Substitutions in an antibody Fv against ribonuclease VapC

An aspartate sat in a short loop between two helices of the bacterial ribonuclease VapC, with both a charged side chain and a polar backbone to offer a partner. Its loop, a second loop and the neighbouring helices formed much of the site for the antibody Fv examined here. All structures and changes in binding came from computation, and none was measured.

Target sequence: MTVVVDASVVVAALVDAGSAGTWAEDLLQSEPLAAPHLMPVEAANIVRRAAIAGDISTDVAALAHMDLVTLPVELFPYEPFAPRVWELHRNLTAYEAWYVSLAEALGASLATLDGRLRRSSGPRCRFLAPANRPSRRPKAQ

Starting design: VH: QVQLVQSGAEVKKPGASVKVSCKASGYTFTDHDMNWVRQAPGQGLEWMGEIDPDDGDTYYDEKFQGRVTMTRDTSISTAYMELSRLRSDDTAVYYCAREPLLGGGDYSYWGQGTTVTVSS VL: DIQMTQSPSFLSASVGDRVTITCRASQSISKSLAWYQQKPEKAPKRLIYKASDLQNGVPSRFSGSGSGTEFTLTISSLQPEDFATYYCQQLWDDSGTFGQGTKLEIK

Predicted complex (target, then binder):
């Protein structure tokens, strides 16, 4: 079934050497994917930051960005979800609420590495996360 | 030019404590978890614990729980590991090691190591 | 805890030899494994991540393979600078357990 993916999951599939990367890679290959239009921009920025930090080479970053751009994911605009995003604004950032609202509207699970989001009040979607030890969530930037 | 520069060698007596520093440069210090790994003479690598420098949250291996304290000072981009109630089998080289931005648990950058010798 | 066992513990070989080092995990860790090289009195250097992905700047004579519980590091033609101790590390859980090491000596 369709899975809504956040940027942390997509970037983990592209560049993470740990168990979160393996889990994310398998997920991206096995399910139809959906995301807000913001997702590729967030993912590209994380890849950029990883290259600047020296975690990956310039060549790996360029390949990761190309793989991101060609990832078969259905992207959704903000406007259809704005009412639900606003209902959630007290508990979630607008970015988080957009992903949640999309997952709710599609009857899809939201894949994320963010434990705080999974435990938040307000969302009515199911979450997907690695079954093994929880990874630390990516730092917001 | 990511660099992790550790404090100098220490000689301690049993029962004392040691605090090793690891000064980071060339990246945003709070974006990456910092790990501490030690190596006794002629032995392998042993993970001790990690700290999230953004909020100071720590996770220690069971072996060191109660004896190790990991801290950081974000104003000078420095991580610290303090090991108390030292024993002779704590003699080792202590390394800081930086995790990738998405914490996978591998280490692309390491400090040069700090030799801690515990002897009577 | 996930146990990581390397074999052999010691390996003696000549320049030009093909060398294989094995790492076994006590449970499946999929491809969540890294290989490190450590020369005397130096910090470890990551060679390989995700079991088979070569770190940038590492010579192509190094390769990694495996999945699940069995992993190998191969040096296709041993060079004098490859004298070192090699470690695997599982990345499946937060403990990040290392293998006990394989010391590679040049004959």
């Amino acid at each position: 079934m369709t899975v809504v993916v956040d940027a942390s999951v997509v970037v983990a599939a592209l560049v993470d050497a740990g168990s979160a990367g393996t889990w994310a890679e398998d997920l991206l290959q096995s399910e139809p994917l959906a995301a807000p239009h913001l997702m590729p921009v967030e993912a590209a920025n994380i890849v950029r930051r990883a290259a600047i930090a020296g975690d990956i080479s310039t060549d790996v970053a360029a390949l990761a960005h190309m793989d991101l751009v060609t990832l078969p994911v259905e992207l959704f605009p903000y406007e259809p979800f704005a009412p639900r995003v606003w209902e959630l604004h007290r508990n979630l950032t607008a970015y988080e609420a957009w992903y949640v609202s999309l997952a709710e509207a599609l009857g899809a699970s939201l894949a994320t590495l963010d434990g705080r989001l999974r435990r938040s009040s307000g969302p009515r979607c199911r979450f997907l996360a690695p079954a093994n030890r929880p990874s630390r969530r990516p730092k917001a930037q | 030019q990511v660099q992790l520069v550790q404090s100098g060698a220490e000689v301690k007596k049993p029962g004392a404590s040691v605090k090793v520093s690891c000064k980071a440069s060339g990246y945003t210090f709070t974006d990456h978890d910092m790990n501490w790994v030690r190596q006794a003479p002629g032995q392998g690598l042993e993970w001790m614990g990690e700290i999230d420098p953004d909020d100071g949250d720590t996770y220690y291996d069971e072996k060191f729980q109660g004896r190790v304290t990991m801290t950081r000072d974000t104003s000078i981009s420095t991580a610290y590991m303090e090991l108390s109630r030292l024993r002779s089998d704590d003699t080792a080289v202590y390394y800081c090691a930086r995790e990738p931005l998405l914490g996978g648990g591998d280490y692309s950058y390491w400090g040069q190591g700090t030799t801690v010798t515990v002897s009577s | 805890d996930i146990q990581m066992t390397q074999s052999p513990s010691f390996l003696s070989a000549s320049v030009g030899d093909r060398v294989t080092i094995t790492c076994r995990a006590s449970q499946s860790i999929s491809k969540s494994l890294a290989w490190y090289q450590q020369k005397p009195e130096k910090a470890p250097k990551r060679l390989i991540y995700k079991a088979s992905d070569l770190q940038n700047g590492v010579p192509s004579r190094f390769s990694g393979s495996g999945s699940g519980t069995e992993f190998t590091l191969t040096i296709s033609s041993l060079q004098p600078e490859d004298f070192a101790t090699y470690y695997c590390q599982q990345l499946w859980d937060d403990s990040g357990t290392f293998g006990q090491g394989t010391k590679l000596e040049i004959k």

Residues were numbered sequentially along each chain, without an antibody numbering scheme. Each variant was made from the parent sequence, meaning the best design up to that point. The starting design could not be placed reliably on VapC, so it had no contacts to read.

Heavy-chain p.Gly104Ser with p.Tyr109Lys, both in CDR-H3, was a predicted regression from the parent sequence, and the pair was dropped. Serine allowed less backbone freedom than glycine, and lysine put a flexible, charged chain in place of an aromatic ring. Neither design had a dependable position on the target, so contacts could not explain the loss.

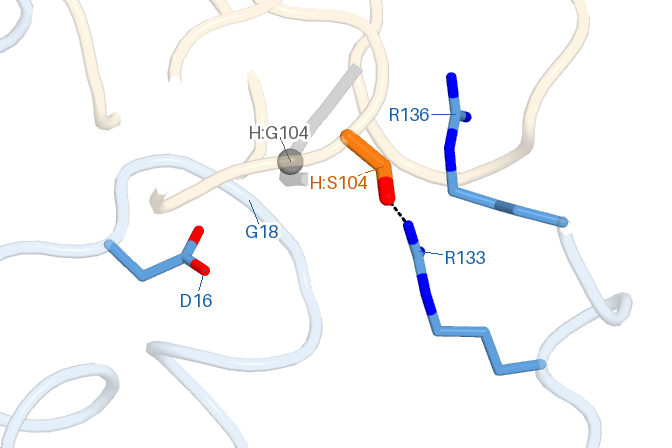
Heavy-chain p.Gly104Ser, with the old side chain in gray, the new one in orange, and target Asp16, Gly18, Arg133 and Arg136 in blue. The close-ups each come from a single predicted structure, whose polar contacts are dashed; some don't hold up in repeat predictions, and the text doesn't count them.

The variant combining heavy-chain p.Asp31Tyr in CDR-H1 with light-chain p.Ser30Gly in CDR-L1 showed reduced binding in the prediction and was not kept. One substitution traded a negative charge for a bulky ring, and the other removed a hydroxyl able to form hydrogen bonds. The complex stayed too uncertain to show whether either group had a partner.

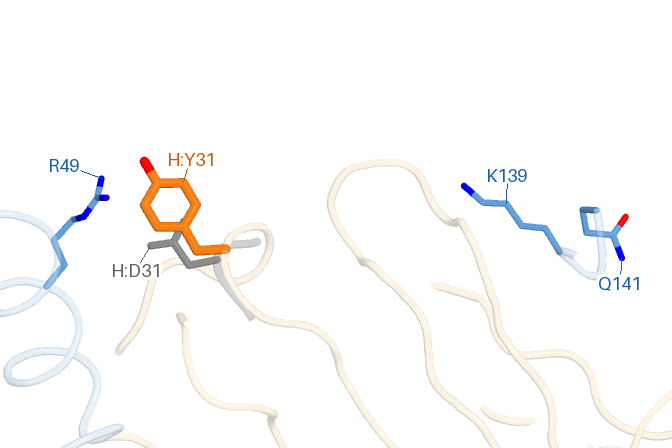
Heavy-chain p.Asp31Tyr with target Arg49, Lys139 and Gln141.

Heavy-chain p.Asp33Ile probably impaired binding, according to the model, and the aspartate stayed. Because the substitution came alone, it suggested that this CDR-H1 position suited a small acidic side chain better than a branched hydrophobic one, although no reliable structure showed why.

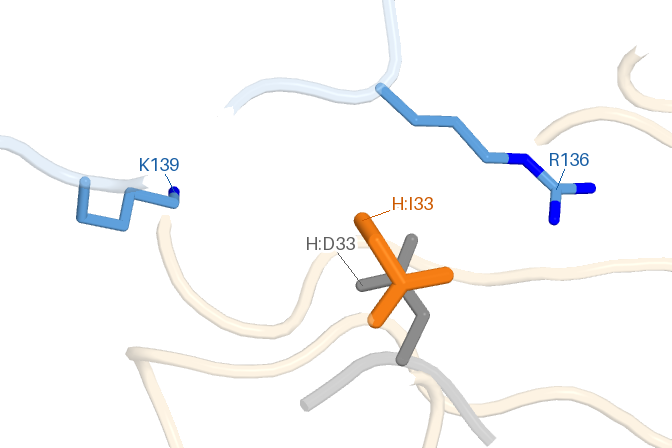
Heavy-chain p.Asp33Ile with target Arg136 and Lys139.

Light-chain p.Asp94Ala gave a worse predicted binder and was set aside. Alanine cut this CDR-L3 side chain back to a methyl group and removed its charge. With the placement of the Fv unresolved, the carboxylate could have mattered either to the target or to the shape of its own loop.

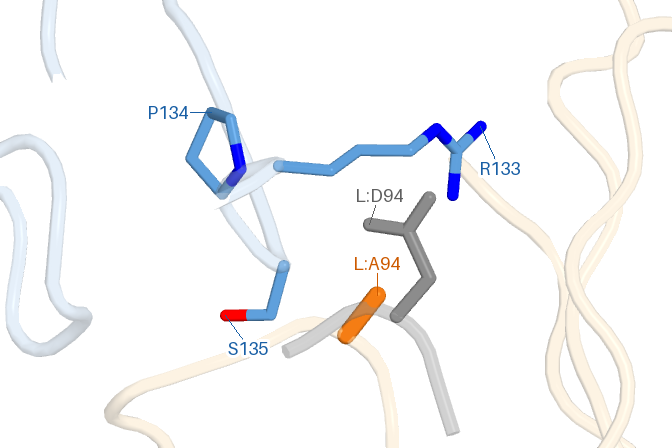
Light-chain p.Asp94Ala with target Arg133, Pro134 and Ser135.

Under heavy-chain p.Tyr59Leu in CDR-H2 and light-chain p.Lys50Arg in CDR-L2, the modelled interface became weaker, and the parent sequence stood. Leucine lacked the flat ring and hydroxyl of tyrosine, while arginine kept the positive charge but spread it over a broader group. There were no trustworthy contacts to separate the two effects.

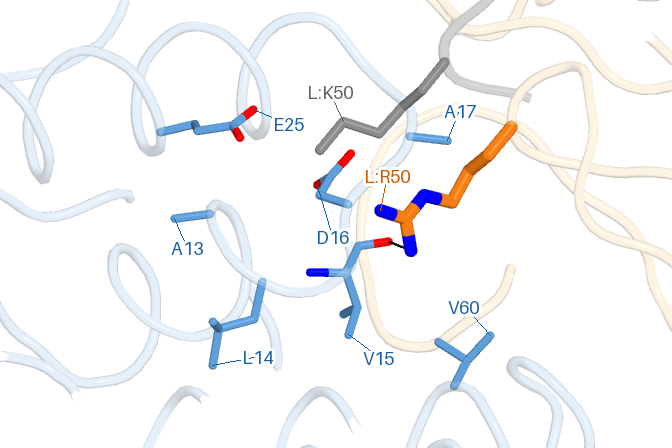
Light-chain p.Lys50Arg with target Ala13 through Ala17, Glu25 and Val60.

In the calculations, light-chain p.Lys31Leu appeared to compromise binding, so it was not carried forward. It made a charged CDR-L1 position hydrophobic, a change that generally pays only when the new side chain can be buried. The uncertain structure left the actual cause open.

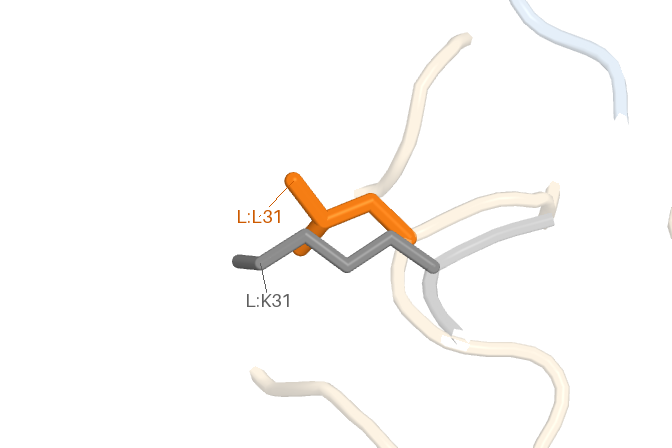
Light-chain p.Lys31Leu, with no target residue close enough to be drawn.

Heavy-chain p.Gly103Ser with p.Tyr109Ser was a computed step down from the parent sequence and was discarded. For a second time, CDR-H3 had lost a glycine together with its Tyr109 ring. Loop flexibility, aromatic surface or both might have mattered, but the substitutions were never separated and the binding geometry remained unclear.

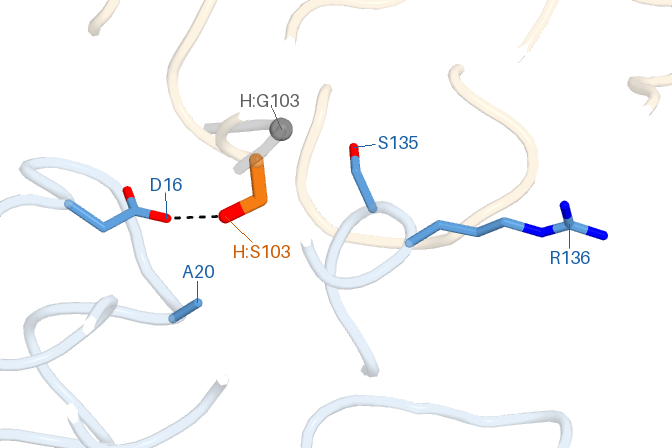
Heavy-chain p.Gly103Ser with target Asp16, Ala20, Ser135 and Arg136.

The variant carrying heavy-chain p.Ser108Thr in CDR-H3 and light-chain p.Trp92Tyr in CDR-L3 showed about the same predicted binding, and the parent sequence was retained. Both substitutions were conservative, one keeping a hydroxyl and the other an aromatic ring. A tie between two designs with no settled position said little about what a formed interface would tolerate.

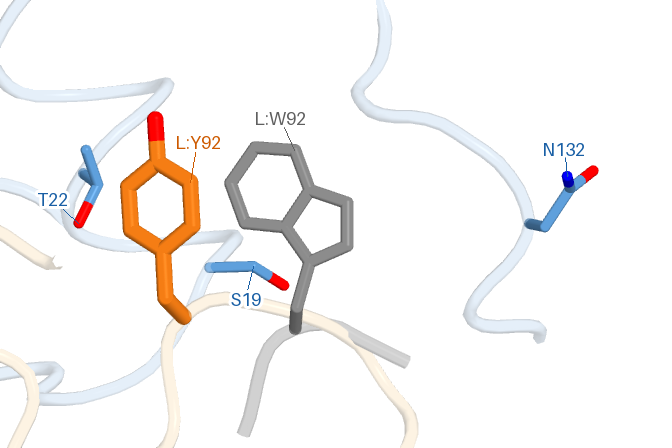
Light-chain p.Trp92Tyr with target Ser19, Thr22 and Asn132.

Heavy-chain p.His32Lys with p.Asp33Gln probably weakened binding, as modelled, and neither was kept. Together they made CDR-H1 more positive by adding an amine and replacing an acid with an amide. The result echoed the earlier loss of the acid at heavy-chain position 33, but the lysine could equally have been responsible, and no dependable contacts were available to decide.

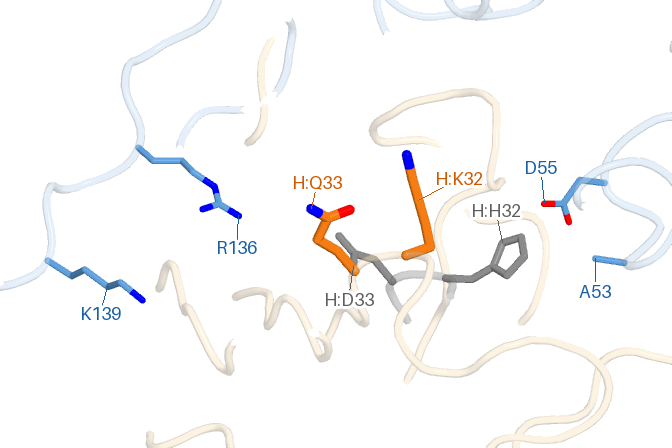
Heavy-chain p.His32Lys and p.Asp33Gln with target Ala53, Asp55, Arg136 and Lys139.

Heavy-chain p.Leu102Val gave a far better predicted binder, which became the parent sequence. The Fv now took a well-defined position on VapC, with this CDR-H3 valine resting against target Val11, Val15, Asp16 and Pro138. Valine was one carbon shorter than leucine and branched closer to the backbone. Since both were hydrophobic, the likely difference was shape: the compact side chain may have fitted against the two target valines while letting the rest of the loop approach.

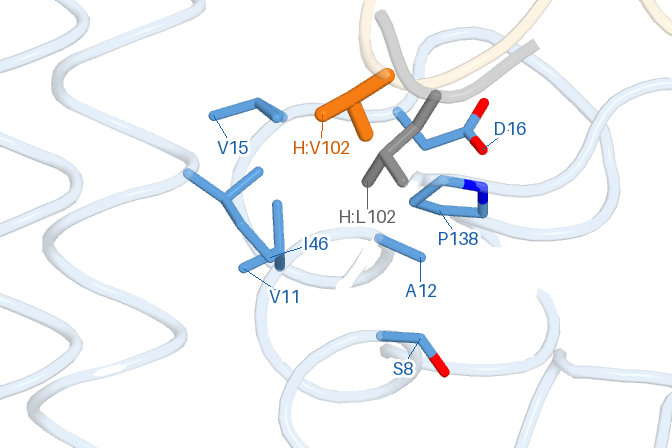
Heavy-chain p.Leu102Val with target residues including Val11, Val15, Asp16 and Pro138.

Under light-chain p.Leu91Thr, the computed interface became stronger, and the substitution joined heavy-chain Val102 in the parent sequence. The CDR-L3 leucine had only grazed target Ala17, Gly18 and Ser19. Threonine formed a hydrogen bond to the backbone of target Ala17, and the neighbouring light-chain Trp92 gained a backbone-to-backbone hydrogen bond with target Ser19. This target loop had small side chains and accessible peptide groups, so a small polar residue plausibly suited it better than a larger hydrocarbon.

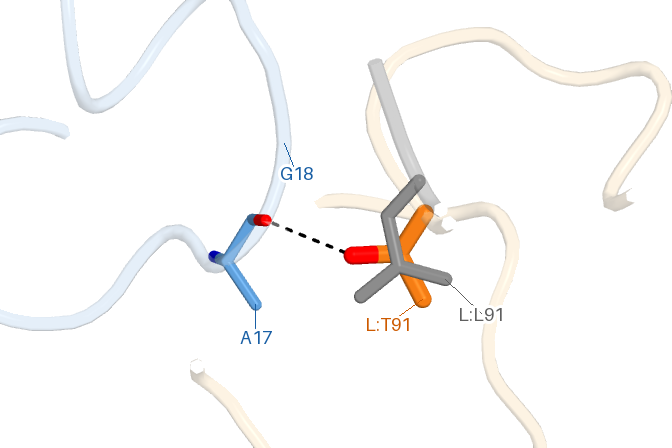
Light-chain p.Leu91Thr with target Ala17 and Gly18.

In the model, heavy-chain p.Ser108Thr with light-chain p.Asn56Phe appeared to compromise binding severely, and both were dropped. Heavy-chain Ser108 had formed a hydrogen bond with target Asp55, the aspartate between the helices, whereas threonine merely lay against it. In CDR-L2, phenylalanine kept the asparagine's contact with target Ser57 but lost its hydrogen bond to the backbone of target Thr58.

The Fv also moved. Light-chain Ser30 and Tyr49 lost their hydrogen bonds to target Thr22 and the Ser57 backbone, respectively, and heavy-chain Tyr59 parted from target Lys139. New packing and a salt bridge between light-chain Asp94 and target Arg133 did not compensate. The lost polar bonds had probably helped hold the Fv in register, although the damage could not be assigned to either substitution alone.

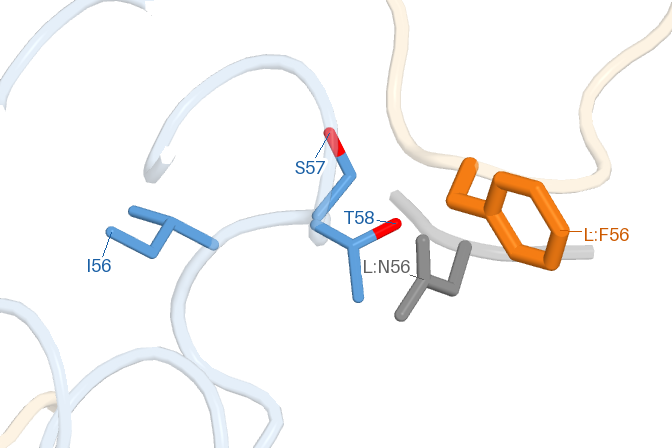
Light-chain p.Asn56Phe with target Ile56, Ser57 and Thr58.

Light-chain p.Trp92Tyr, this time on its own, was a predicted regression from the parent sequence, so tryptophan remained. Tyrosine preserved the backbone hydrogen bonds and packing with target Ser19 but no longer reached target Thr22. A salt bridge appeared between heavy-chain Glu99 and target Arg136 without making up the difference. The larger indole ring seemed useful for spanning both target residues. The earlier tie involving this substitution had come with a second change and no defined interface, either of which could have hidden the cost.

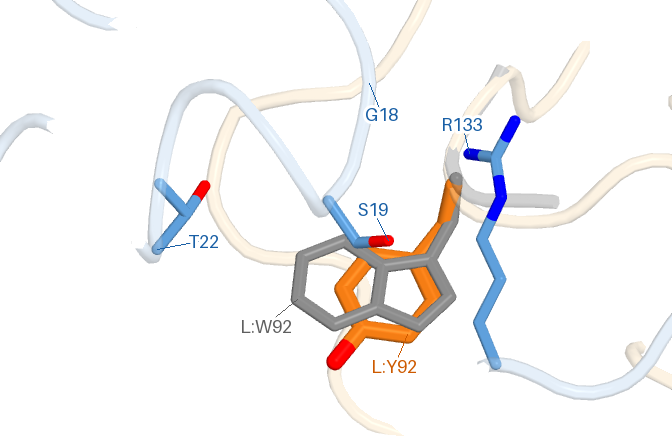
Light-chain p.Trp92Tyr with target Gly18, Ser19, Thr22 and Arg133.

The variant with light-chain p.Lys50Val and p.Gln55His, both in CDR-L2, showed greatly reduced binding in the prediction and was rejected. Valine still touched target Ala17 but could not replace the lysine's salt bridge with target Glu25. Glutamine had formed a hydrogen bond to the backbone of target Gly54, while histidine found no lasting partner.

The binder shifted, and although light-chain Trp92 picked up target Gly18, heavy-chain Val102 lost target Asp16, heavy-chain Tyr59 lost target Lys139, and light-chain Ser30 lost its bond to target Thr22. CDR-L2 thus seemed to tie the two regions of the site together, though the share of each substitution was unknown.

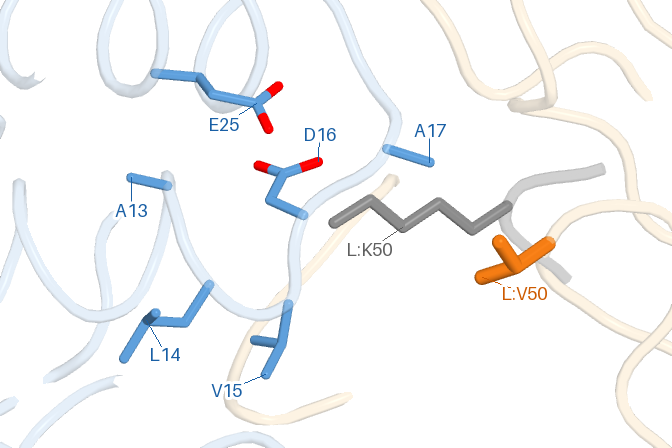
Light-chain p.Lys50Val with target Ala13 through Ala17 and Glu25.

Heavy-chain p.Val102Met probably impaired binding, by the calculation, and valine was kept. In the parent sequence, valine touched target Val11, Val15 and Asp16. Methionine retained the two valines and reached target Pro138 but gave up Asp16, and heavy-chain Tyr59 lost its contact with target Lys139. Both leucine and methionine had now ranked below valine, suggesting that hydrophobicity was not enough and that the position favored a short side chain.

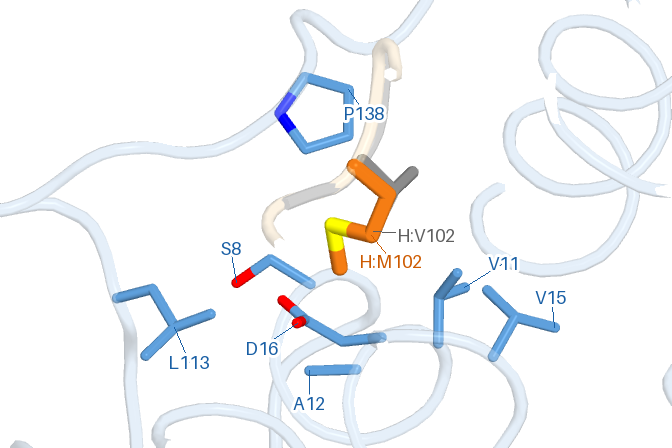
Heavy-chain p.Val102Met with target residues including Val11, Val15, Asp16 and Pro138.

Heavy-chain p.Asp33Glu in CDR-H1 with heavy-chain p.Glu99Lys in CDR-H3 gave a better predicted binder, and both entered the parent sequence. Their own contacts did not explain the gain: neither acid at position 33 touched the target steadily, and position 99 only brushed target Asp55 before and after. Elsewhere, the backbone of heavy-chain Gly104 gained a hydrogen bond to target Asp16. The pair may have adjusted the shape of CDR-H3, or the charge reversal may have suited the acidic target loops, but neither substitution was tested alone.

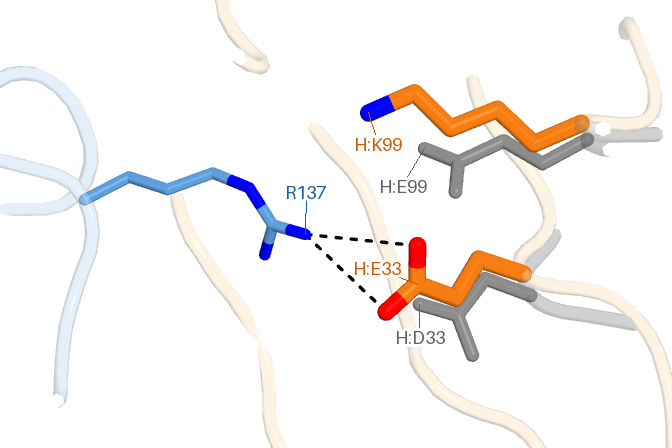
Heavy-chain p.Asp33Glu and p.Glu99Lys with target Arg137.

The best design overall carried heavy-chain p.Asp33Glu, p.Glu99Lys and p.Leu102Val together with light-chain p.Leu91Thr. It was predicted to bind far better than the starting design, and its interface was modelled with confidence.

Final design: VH: QVQLVQSGAEVKKPGASVKVSCKASGYTFTDHEMNWVRQAPGQGLEWMGEIDPDDGDTYYDEKFQGRVTMTRDTSISTAYMELSRLRSDDTAVYYCARKPLVGGGDYSYWGQGTTVTVSS VL: DIQMTQSPSFLSASVGDRVTITCRASQSISKSLAWYQQKPEKAPKRLIYKASDLQNGVPSRFSGSGSGTEFTLTISSLQPEDFATYYCQQTWDDSGTFGQGTKLEIK

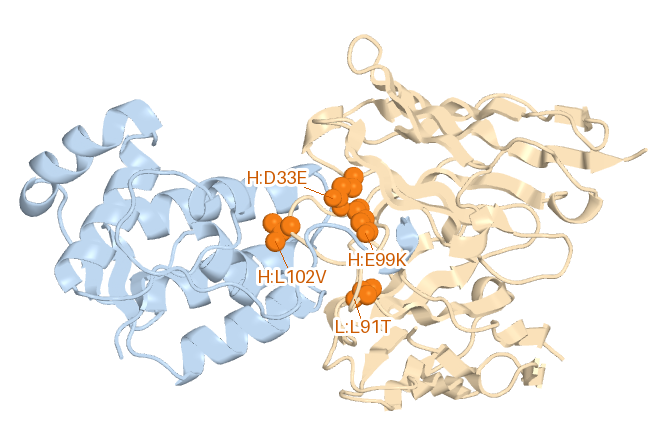
The whole final complex, with the target in pale blue, the binder in pale orange and the side chains that differed from the start as orange spheres.

Taken together, the predictions favored a compact hydrophobic contact surrounded by well-placed polar groups. The clearest preferences came from single substitutions: valine at heavy-chain 102 against target Val11, Val15 and Asp16, threonine at light-chain 91 to bond with the target Ala17 backbone, and tryptophan at light-chain 92 to cover target Ser19 and Thr22.

Around target Asp55, the favored design supplied a salt bridge from heavy-chain Arg98, hydrogen bonds from heavy-chain Ser108 and the Leu101 backbone, and a bond from light-chain framework Arg46 to the aspartate's backbone. Light-chain Tyr49, Gln55 and Asn56 bonded to the neighbouring target backbone, and heavy-chain Tyr109 lay against target Gly54. Opposite charges paired light-chain Lys50 with target Glu25 and heavy-chain Asp31 with target Arg49. These preferences were less certain, resting on modelled contacts and, at some positions, paired substitutions.

The predictions also leaned toward keeping acids at heavy-chain 33 and light-chain 94, lysine at light-chain 31 and, more tentatively, lysine at heavy-chain 99 and glycines at heavy-chain 103 and 104. They argued against longer side chains at heavy-chain 102, leucine at light-chain 91, a smaller ring at light-chain 92, and combinations that stripped CDR-L2 of its salt bridge or its hydrogen bonds to the target backbone.